Our target is an SCP domain-containing protein from Betaproteobacteria, possibly just one domain of it: MNHRIAPVTLAFFSAIAVAQDRPRSADEQLIRMVNAYRVEQGLNPVASSPSLTQVAVDHVKDLERMPPNGQCNNHSWSSAGDWTSCCYTADHAQARCMWDKPREITGGVYRGNGYEIAHHGSGVTPETALRGWQSSSGHNSVIVNNGKWADVHWKAIGAAVSEHYAVVWFGKEADPAIGR

We start from this antibody Fv, its heavy (H:) and light (L:) chains each numbered sequentially, leaving target residues unprefixed: VH: EVQLQQSGPELVQPGASVKISCKTSGYSSDYYNYHWVKQSHGKSLEWIGGILRYSGITSYKQSFKDKATLTVDKSSSTAYMELNSLTSEDSAVYYCATNRHRYWGQGTLVTVSA VL: DILLTQSPAILSVSPGERVSFSCRASQSIGNYLHWFQQRINGSPRLLIEYADKLQSGIPSRFSGSGSGTDFTLTINSVESEDIADYYCQQTNQLPLTFGSGTKLEIK

Folding the sequences together gives this model.
């Protein structure tokens, strides 16, 4: 059994940024790792959703540029982008803000509710984010469908990773954009 | 403040194609997804389709699926709509707008001459 | 497709009057109904989002109400700059659709 101490890579600062686009590899890796964890726990993998990944990408960009503070946790959205802002508080009083984001962000392509788990740290990677969620019973319950999530069947998953944040979005409806 | 700047008017013959551009400028120009809207002279607004800039997912009204092709150049924050096989029925003003329709381009007049 | 029926097609009023624009959806669309103003030779301008959310920079004389199938845009005291066409739009489902519009004229 190997324990990799993955000294990963620090970002390559020298190069001219090759394309302006965010690298997709970490986003895809996070989805694969979450699904591998689900399979290890006896669950089916969740289909990768381009729609929910769009939501995830927009959210990590917002979190990096407009970090929430005070009562507003990392499910919050600022007023700086093309979406409805909200201050998401620990009591989940603004749950509709989260549920409505997939429809709002995708312009109606994904009409189901969305459900987010979020991670904040320095030097975030898919591995550090997943470890953080596994060690938190609330986040772990979302991933592996136990506790109050026991009767939920995820049909769509999206993810995004940035320098200080990672988010995963789950949905109960299949993504109609897959295969289209 | 965000601005959408469209390419200029087009006068074309039937059967031609046109490609209209829509460049987003301003702070956070990389947040925006795009919709395109047709307005024939003296008529209401008609949604053509939309595109999500990161994923490239497109959606089209059925009547435009074979008429319009939506693309985005992420590096320049420029959305494009190509209209093919133009007929006089395609003469209209075409708008781009952000996903929530808070920001609109100035419109591009396409005239298909007989 | 969801049909949005706007009535009347033309509203002709004097300055200072209160005016209401009607938009009726062919099926329930919750609050996913938005109102736009389009002045002659201008681009559409978002006035009201989600039935009743007045947009930044829009005068407070504009308001919106309704849910489900019946929606109203109101101008409490019409001004000459309000001469325009007014459109409703639904975003409850694809394809997105607009109403046929109501033209506001000032007597």
């Amino acid at each position: 059994m190997n324990h990799r101490i993955a000294p990963v890579t620090l970002a390559f600062f020298s190069a001219i940024a090759v394309a302006q686009d965010r690298p997709r590899s970490a986003d895809e890796q996070l989805i694969r790792m979450v699904n591998a964890y689900r399979v290890e726990q006896g669950l089916n993998p969740v289909a990768s959703s381009p729609s929910l990944t769009q939501v995830a990408v927009d959210h990590v960009k917002d979190l990096e540029r407009m970090p929430p503070n005070g009562q507003c946790n990392n499910h919050s959205w600022s007023s700086a982008g093309d979406w409805t802002s909200c201050c998401y508080t620990a009591d989940h009083a603004q749950a509709r803000c989260m549920w409505d984001k997939p429809r709002e962000i995708t312009g109606g392509v994904y009409r189901g509710n969305g459900y987010e788990i979020a991670h904040h740290g320095s030097g975030v990677t898919p591995e550090t984010a997943l470890r953080g969620w596994q060690s938190s019973s609330g986040h772990n319950s979302v991933i592996v469908n136990n506790g109050k999530w026991a009767d939920v069947h995820w049909k769509a998953i999206g993810a995004a990773v940035s320098e200080h944040y990672a988010v995963v979005w789950f949905g109960k409806e299949a993504d109609p954009a897959i295969g289209r | 403040e965000v601005q959408l700047q469209q390419s200029g008017p087009e006068l074309v013959q039937p059967g031609a194609s046109v490609k209209i551009s829509c460049k987003t400028s301003g702070y956070s120009s990389d947040y925006y997804n795009y919709h395109w809207v047709k307005q024939s002279h003296g008529k209401s607004l008609e949604w053509i389709g939309g595109i999500l800039r990161y994923s490239g997912i497109t959606s089209y009204k059925q009547s435009f699926k074979d008429k319009a092709t939506l693309t985005v150049d992420k590096s320049s924050s420029t959305a494009y709509m190509e209209l093919n096989s133009l007929t006089s029925e395609d003469s209209a003003v075409y708008y781009c707008a952000t996903n929530r329709h808070r920001y609109w381009g100035q419109g591009t007049l396409v005239t298909v001459s007989a | 497709d969801i049909l949005l029926t706007q009535s009347p097609a033309i509203l002709s009023v004097s300055p200072g009057e209160r005016v209401s624009f009607s938009c009726r959806a062919s099926q329930s669309i919750g609050n996913y109904l938005h109102w736009f103003q389009q002045r002659i030779n201008g681009s559409p301008r978002l006035l009201i989002e989600y039935a009743d959310k007045l947009q930044s920079g829009i005068p407070s004389r504009f308001s919106g109400s309704g849910s489900g199938t019946d929606f109203t845009l109101t101008i409490n005291s019409v001004e000459s700059e309000d001469i325009a066409d007014y459109y409703c739009q639904q975003t409850n489902q694809l394809p997105l659709t607009f109403g046929s519009g109501t033209k506001l004229e000032i007597k």

Every structure and binding change here is a computer prediction rather than an observation.

## Variant 1

We change H:serine 59 to isoleucine, H:arginine 102 to lysine and L:leucine 94 to tyrosine. H:Ser59 grazes the target's Val109, H:Arg102 grazes Gly81 and Asp82, and L:Leu94 rests against Gly108 and Val109.

In the model, these changes seem to hurt badly. No reliable complex emerges, though larger side chains might crowd Val109.

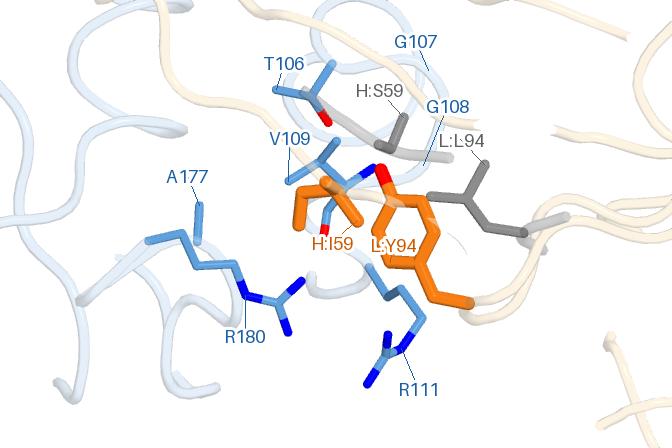
L:Leucine 94 to tyrosine and H:serine 59 to isoleucine near Gly108 and Val109, with old side chains gray, new ones orange and target residues blue. The close-ups each come from a single predicted structure, whose polar contacts are dashed; only those that persist from model to model count as bonds in the text.

## Variant 2

Next come H:tyrosine 31 to leucine, H:tyrosine 54 to serine and H:asparagine 99 to histidine. H:Tyr31 covers Lys61, Arg65, Ala80, Gly81 and Trp83. H:Tyr54 touches Val57 and hydrogen-bonds to Asp27 and Gln54, while H:Asn99 bonds to Asp82, Glu104 and Ile105.

The predicted complex is far looser than the parent's. Its geometry is uncertain, so we cannot single out a cause.

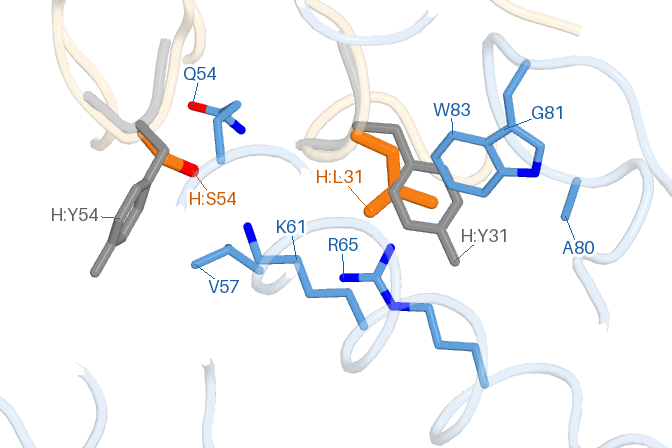
H:Tyrosine 31 to leucine and H:tyrosine 54 to serine, with Val57, Lys61 and Trp83.

## Variant 3

Here we change H:aspartate 30 to tyrosine and H:serine 59 to isoleucine. The aspartate forms salt bridges with Lys61 and Arg65; the serine skims Val109.

The pair may render the binder far less potent, by prediction. The model finds no convincing placement, but a neutral tyrosine would forfeit those salt bridges.

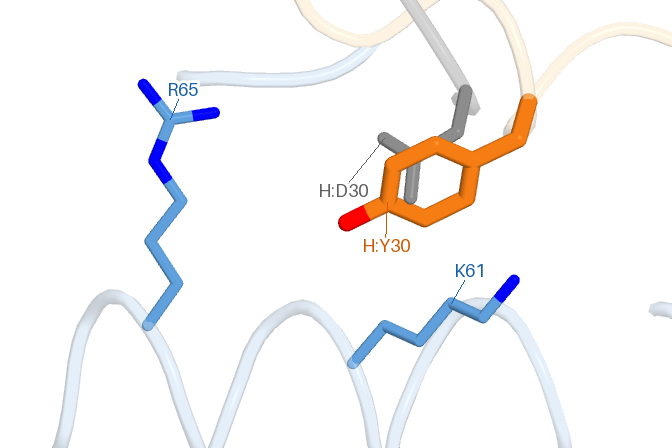
H:Aspartate 30 to tyrosine beside Lys61 and Arg65.

## Variant 4

In the light chain's third binding loop, we change L:glutamine 93 to glutamate and L:leucine 96 to tyrosine. The glutamine lies against Arg111, and the leucine just reaches Gly107.

This is expected to improve binding greatly, and it becomes the parent. L:Tyr96 hydrogen-bonds to the backbone of Gly107 and Gly108, plausibly because its long, hydroxyl-tipped side chain can reach that loop. L:Glu93 stays against Arg111, complementary in charge but without a salt bridge. Either could contribute. Meanwhile, H:Tyr54 loses its hydrogen bonds.

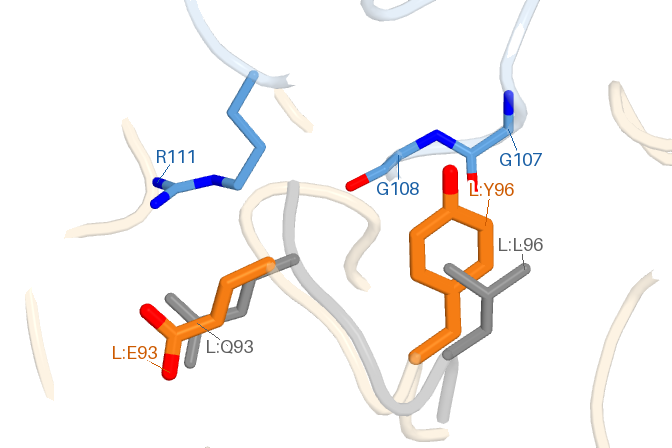
L:Leucine 96 to tyrosine and L:glutamine 93 to glutamate, with Gly107, Gly108 and Arg111.

## Variant 5

Now we change H:asparagine 33 to threonine, H:leucine 52 to valine and L:tyrosine 96 to arginine. The asparagine bonds to Ile105's backbone, the leucine contacts Gln54 and Thr106, and the tyrosine holds the glycine loop.

What follows for predicted binding is severe impairment. We get no trustworthy structure; the shortened heavy-chain side chains may fall short of their partners.

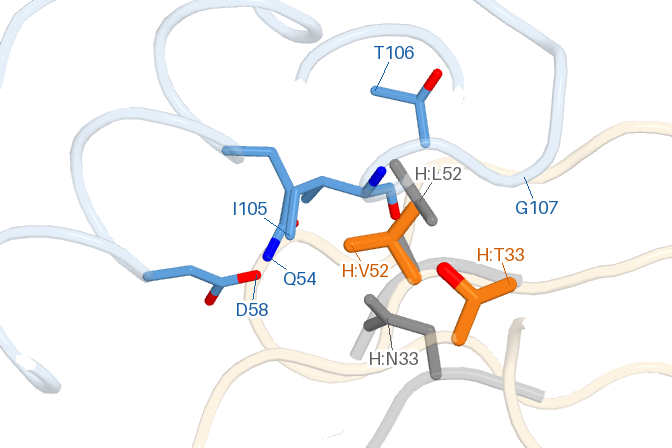
H:Leucine 52 to valine and H:asparagine 33 to threonine, overlaid on the parent's pose near Gln54, Ile105 and Thr106.

## Variant 6

We change H:tyrosine 31 to isoleucine, H:threonine 98 to arginine and L:leucine 94 to phenylalanine. These sit, respectively, on the Lys61 and Trp83 patch, at the edge of Asp82, and against Gly108 and Val109.

Against the target, this makes for a much worse predicted binder. With no dependable complex, contacts cannot tell us why.

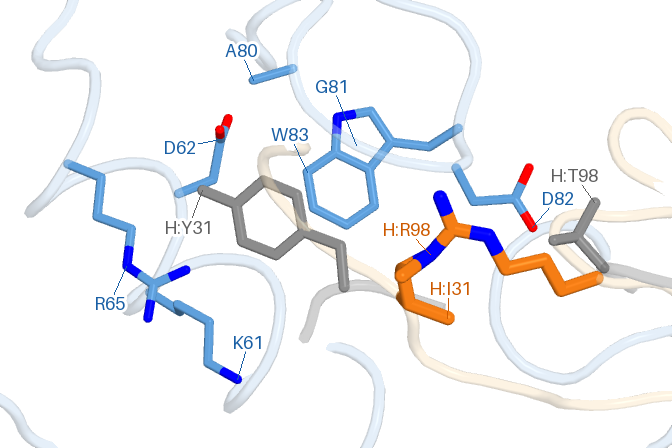
H:Tyrosine 31 to isoleucine and H:threonine 98 to arginine, overlaid on the parent's pose near Lys61, Asp82 and Trp83.

## Variant 7

Take H:tyrosine 54 to threonine, H:asparagine 99 to methionine and L:leucine 94 to glutamine. The tyrosine touches Val57, the asparagine Asp82, Ile105 and Gly107, and the leucine Gly108 and Val109.

These changes seem to hurt modelled binding considerably. H:Thr54 bonds to Gln54 and L:Gln94 to Gly107, but their Val57 and Val109 contacts go. H:Met99 keeps only a backbone bond to Asp82. The new hydrogen bonds may not repay the lost packing.

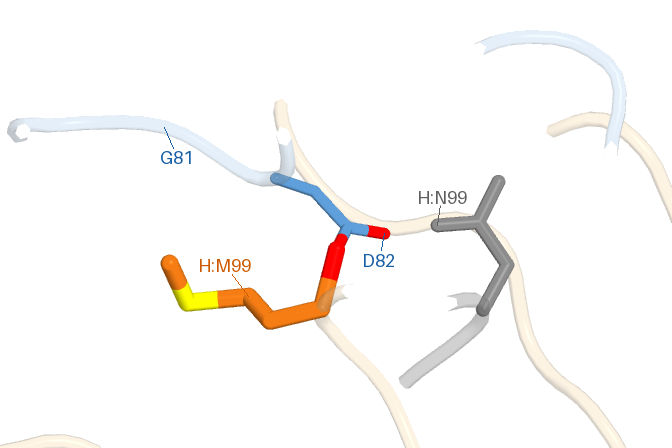
H:Asparagine 99 to methionine near Gly81 and Asp82, with the parent overlaid on the new pose.

## Variant 8

We change H:tyrosine 54 to arginine, H:serine 59 to tryptophan and L:tyrosine 32 to tryptophan, beside Val57, Val109 and Arg103 respectively.

The complex is predicted to hold together far less tightly. Yet H:Arg54 gains a salt bridge to Asp27, and both tryptophans make contact. Lost hydrogen bonds from H:Ser55 to Gln54 and H:Asp30 to Lys61 may outweigh these gains.

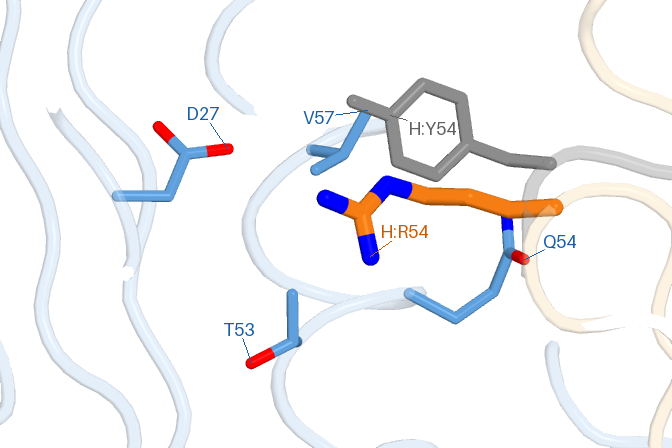
H:Tyrosine 54 to arginine, with Asp27 and Val57.

## Variant 9

Next are H:leucine 52 to asparagine, H:tyrosine 54 to glutamine and H:arginine 100 to histidine. The leucine meets Gln54 and Thr106, the tyrosine Val57, and the arginine Asp82, Trp83, Thr84 and Glu104.

They may render the binder much less potent, the model suggests. The binder shifts: H:Asn52 only brushes Trp83 and Thr84, H:Gln54 finds no lasting partner, and H:His100 lies against Asp82 and Ile105. Polar replacements may have loosened the second heavy-chain loop's hydrophobic grip.

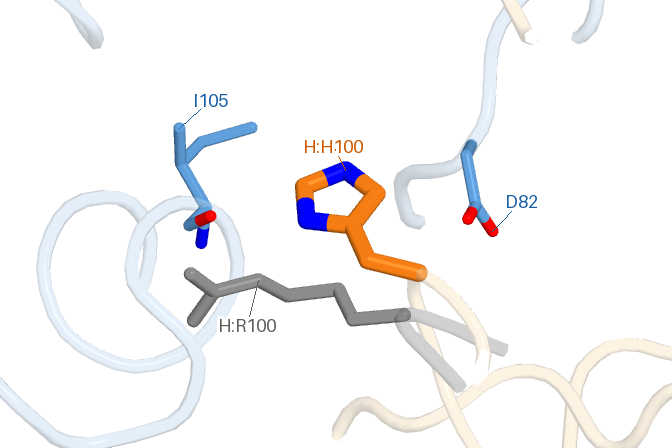
H:Arginine 100 to histidine near Asp82 and Ile105, with the parent overlaid on the new pose.

## Variant 10

We change H:serine 28 to asparagine, H:tyrosine 31 to leucine and L:asparagine 92 to aspartate. The serine grazes Ala80, the tyrosine spans the Lys61 and Trp83 patch, and the asparagine's backbone bonds to Arg111.

This is expected to improve binding, and we carry all three forward. H:Asn28 hydrogen-bonds to Arg65 and Ala80, while H:Leu31 retains Lys61 and Trp83. L:Asp92 forms salt bridges with Arg103 and Arg111, so charge pairing plausibly helps. The same leucine appeared in variant 2, a reminder that a combination cannot judge its individual members.

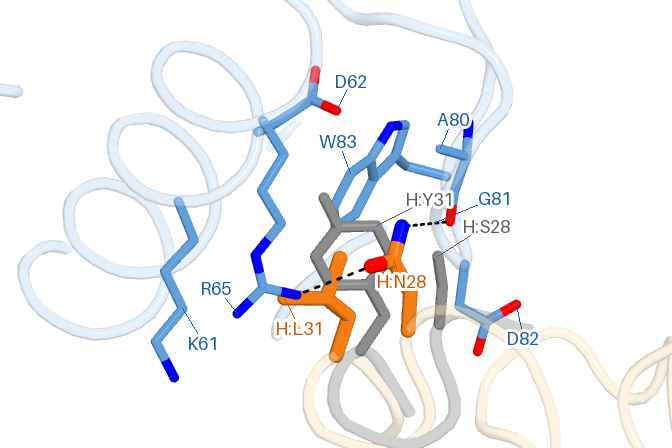
H:Tyrosine 31 to leucine and H:serine 28 to asparagine, with Lys61, Arg65, Ala80 and Trp83.

## Variant 11

Now consider H:serine 55 to asparagine, L:aspartate 92 to phenylalanine and L:leucine 94 to aspartate. The serine bonds to Gln54, the aspartate pairs with Arg103 and Arg111, and the leucine covers Gly108 and Val109.

What follows is a large predicted impairment. H:Asn55 merely skims Pro50, and L:Phe92 makes only a backbone bond to Arg103. L:Asp94 pairs with Arg111, which apparently cannot offset the losses.

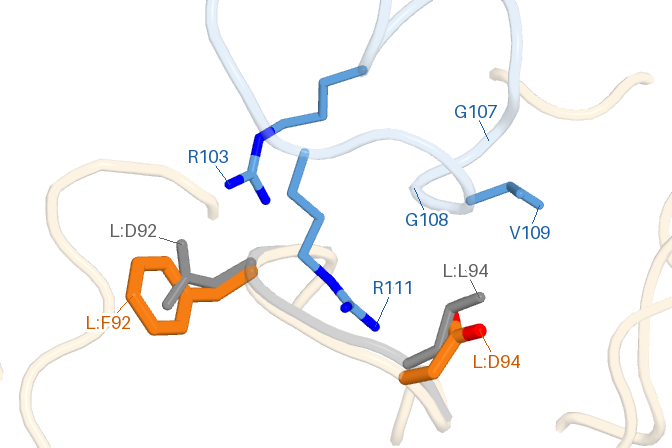
L:Aspartate 92 to phenylalanine and L:leucine 94 to aspartate, with Arg103, Val109 and Arg111.

## Variant 12

We change H:arginine 53 to leucine, H:asparagine 99 to lysine and H:arginine 100 to glutamate. H:Arg53 grazes Gln54, H:Asn99 bonds to Asp82, Glu104 and Ile105, and H:Arg100 engages Asp82 and Trp83.

Against the target, this makes for a better predicted binder, our new parent. H:Lys99 bonds to the backbone of Asp82 and Glu104 and lies along Ile105 and Gly107; its length and positive tip may suit this acidic region. H:Leu53 has no stable contact. H:Glu100 keeps the backbone bond to Asp82 but sits near like charges on Asp82 and Glu104, so it may simply be tolerated.

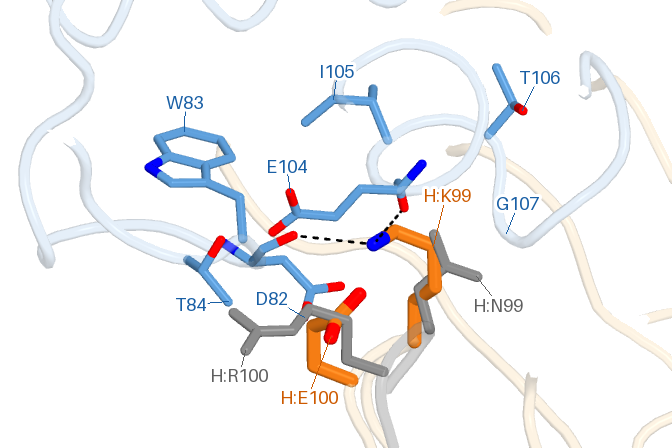
H:Asparagine 99 to lysine and H:arginine 100 to glutamate, with Asp82, Glu104 and Ile105.

## Variant 13

Here are H:leucine 31 to phenylalanine, H:isoleucine 57 to glutamine and L:tyrosine 96 to asparagine. The leucine now reaches Lys61, Arg65 and Ala80 through Trp83. The isoleucine touches Pro50, Ser51, Val109 and Ala177, and the tyrosine bonds to Gly107.

The changes seem to hurt predicted binding sharply. H:Phe31 still covers its patch, but H:Gln57, despite bonding to Ser51, loses Pro50 and Val109. L:Asn96 looks too short to bond to Gly107. These losses may explain the drop.

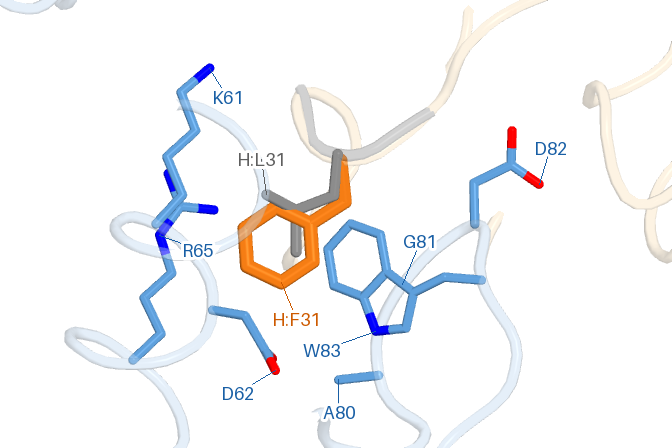
H:Leucine 31 to phenylalanine, with Lys61, Asp62, Arg65 and Trp83.

## Variant 14

We change H:tyrosine 54 to serine, H:serine 59 to alanine and L:leucine 94 to glycine. The tyrosine contacts Val57; the other two neighbor Val109.

The modelled complex is much weaker than the parent's. Its arrangement is unresolved, but smaller side chains would plausibly uncover both valines.

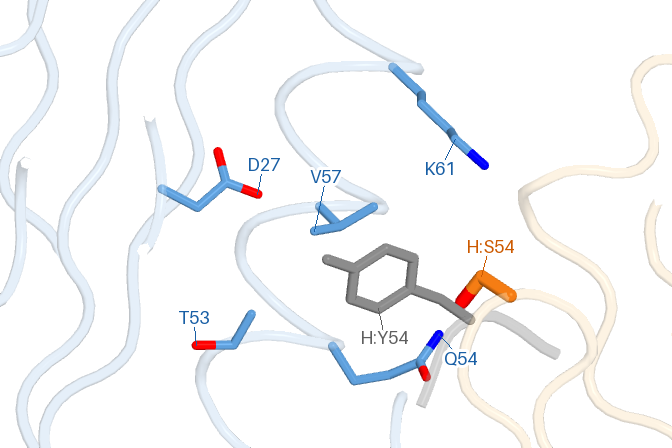
H:Tyrosine 54 to serine, overlaid on the parent's pose near Gln54 and Val57.

## Variant 15

We change H:asparagine 28 to aspartate, H:serine 55 to threonine and H:arginine 102 to valine. They hydrogen-bond to Arg65, Gln54 and Trp83's backbone, respectively.

This may render the binder far less potent, by prediction. H:Asp28 forms a salt bridge with Arg65 and H:Thr55 preserves the Gln54 contacts, but H:Val102 loses Trp83. That loss may matter, though contacts hardly explain so large a drop.

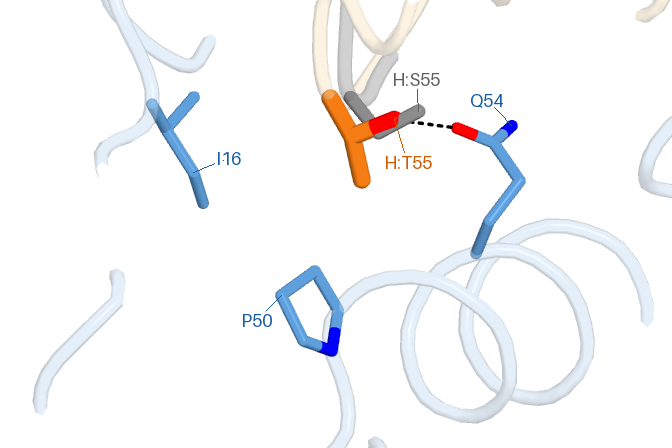
H:Serine 55 to threonine, with Pro50 and Gln54.

## What the target wants

The best design, with a confidently modelled interface and far better predicted binding than the start, is variant 12: VH: EVQLQQSGPELVQPGASVKISCKTSGYNSDLYNYHWVKQSHGKSLEWIGGILLYSGITSYKQSFKDKATLTVDKSSSTAYMELNSLTSEDSAVYYCATKEHRYWGQGTLVTVSA VL: DILLTQSPAILSVSPGERVSFSCRASQSIGNYLHWFQQRINGSPRLLIEYADKLQSGIPSRFSGSGSGTDFTLTINSVESEDIADYYCQQTDELPYTFGSGTKLEIK

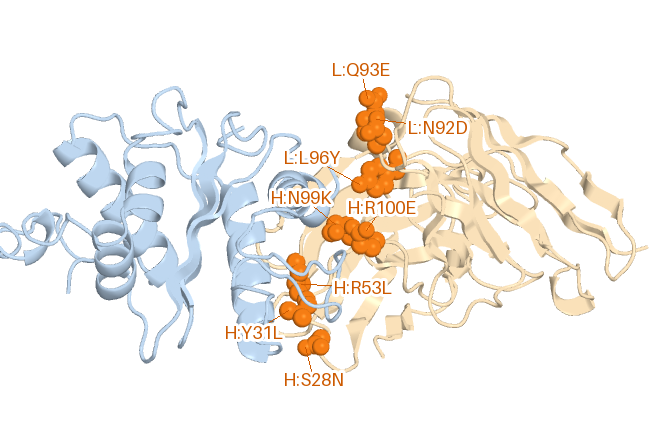
The final complex, target pale blue and binder pale orange, with changed side chains as orange spheres.

The predictions favor acids facing the target's basic patches: H:Asp30 at Lys61 and Arg65, and L:Asp92 with L:Glu93 near Arg103 and Arg111. They favor side chains that reach target backbone: H:Lys99 at Asp82 and Glu104, H:Arg102 at Trp83, and L:Tyr96 at Gly107. Polar H:Asn28 and H:Ser55 hold Arg65 and Gln54, while H:Leu31, H:Leu52, H:Tyr54, H:Ile57 and L:Leu94 supply hydrophobic packing.

They argue against trading that packing for isolated polar bonds, or shortening L:Tyr96. Every variant altering H:Tyr54, H:Ser59 or L:Leu94 fares much worse in the model. Since changes always come in groups, these remain inferences about individual positions.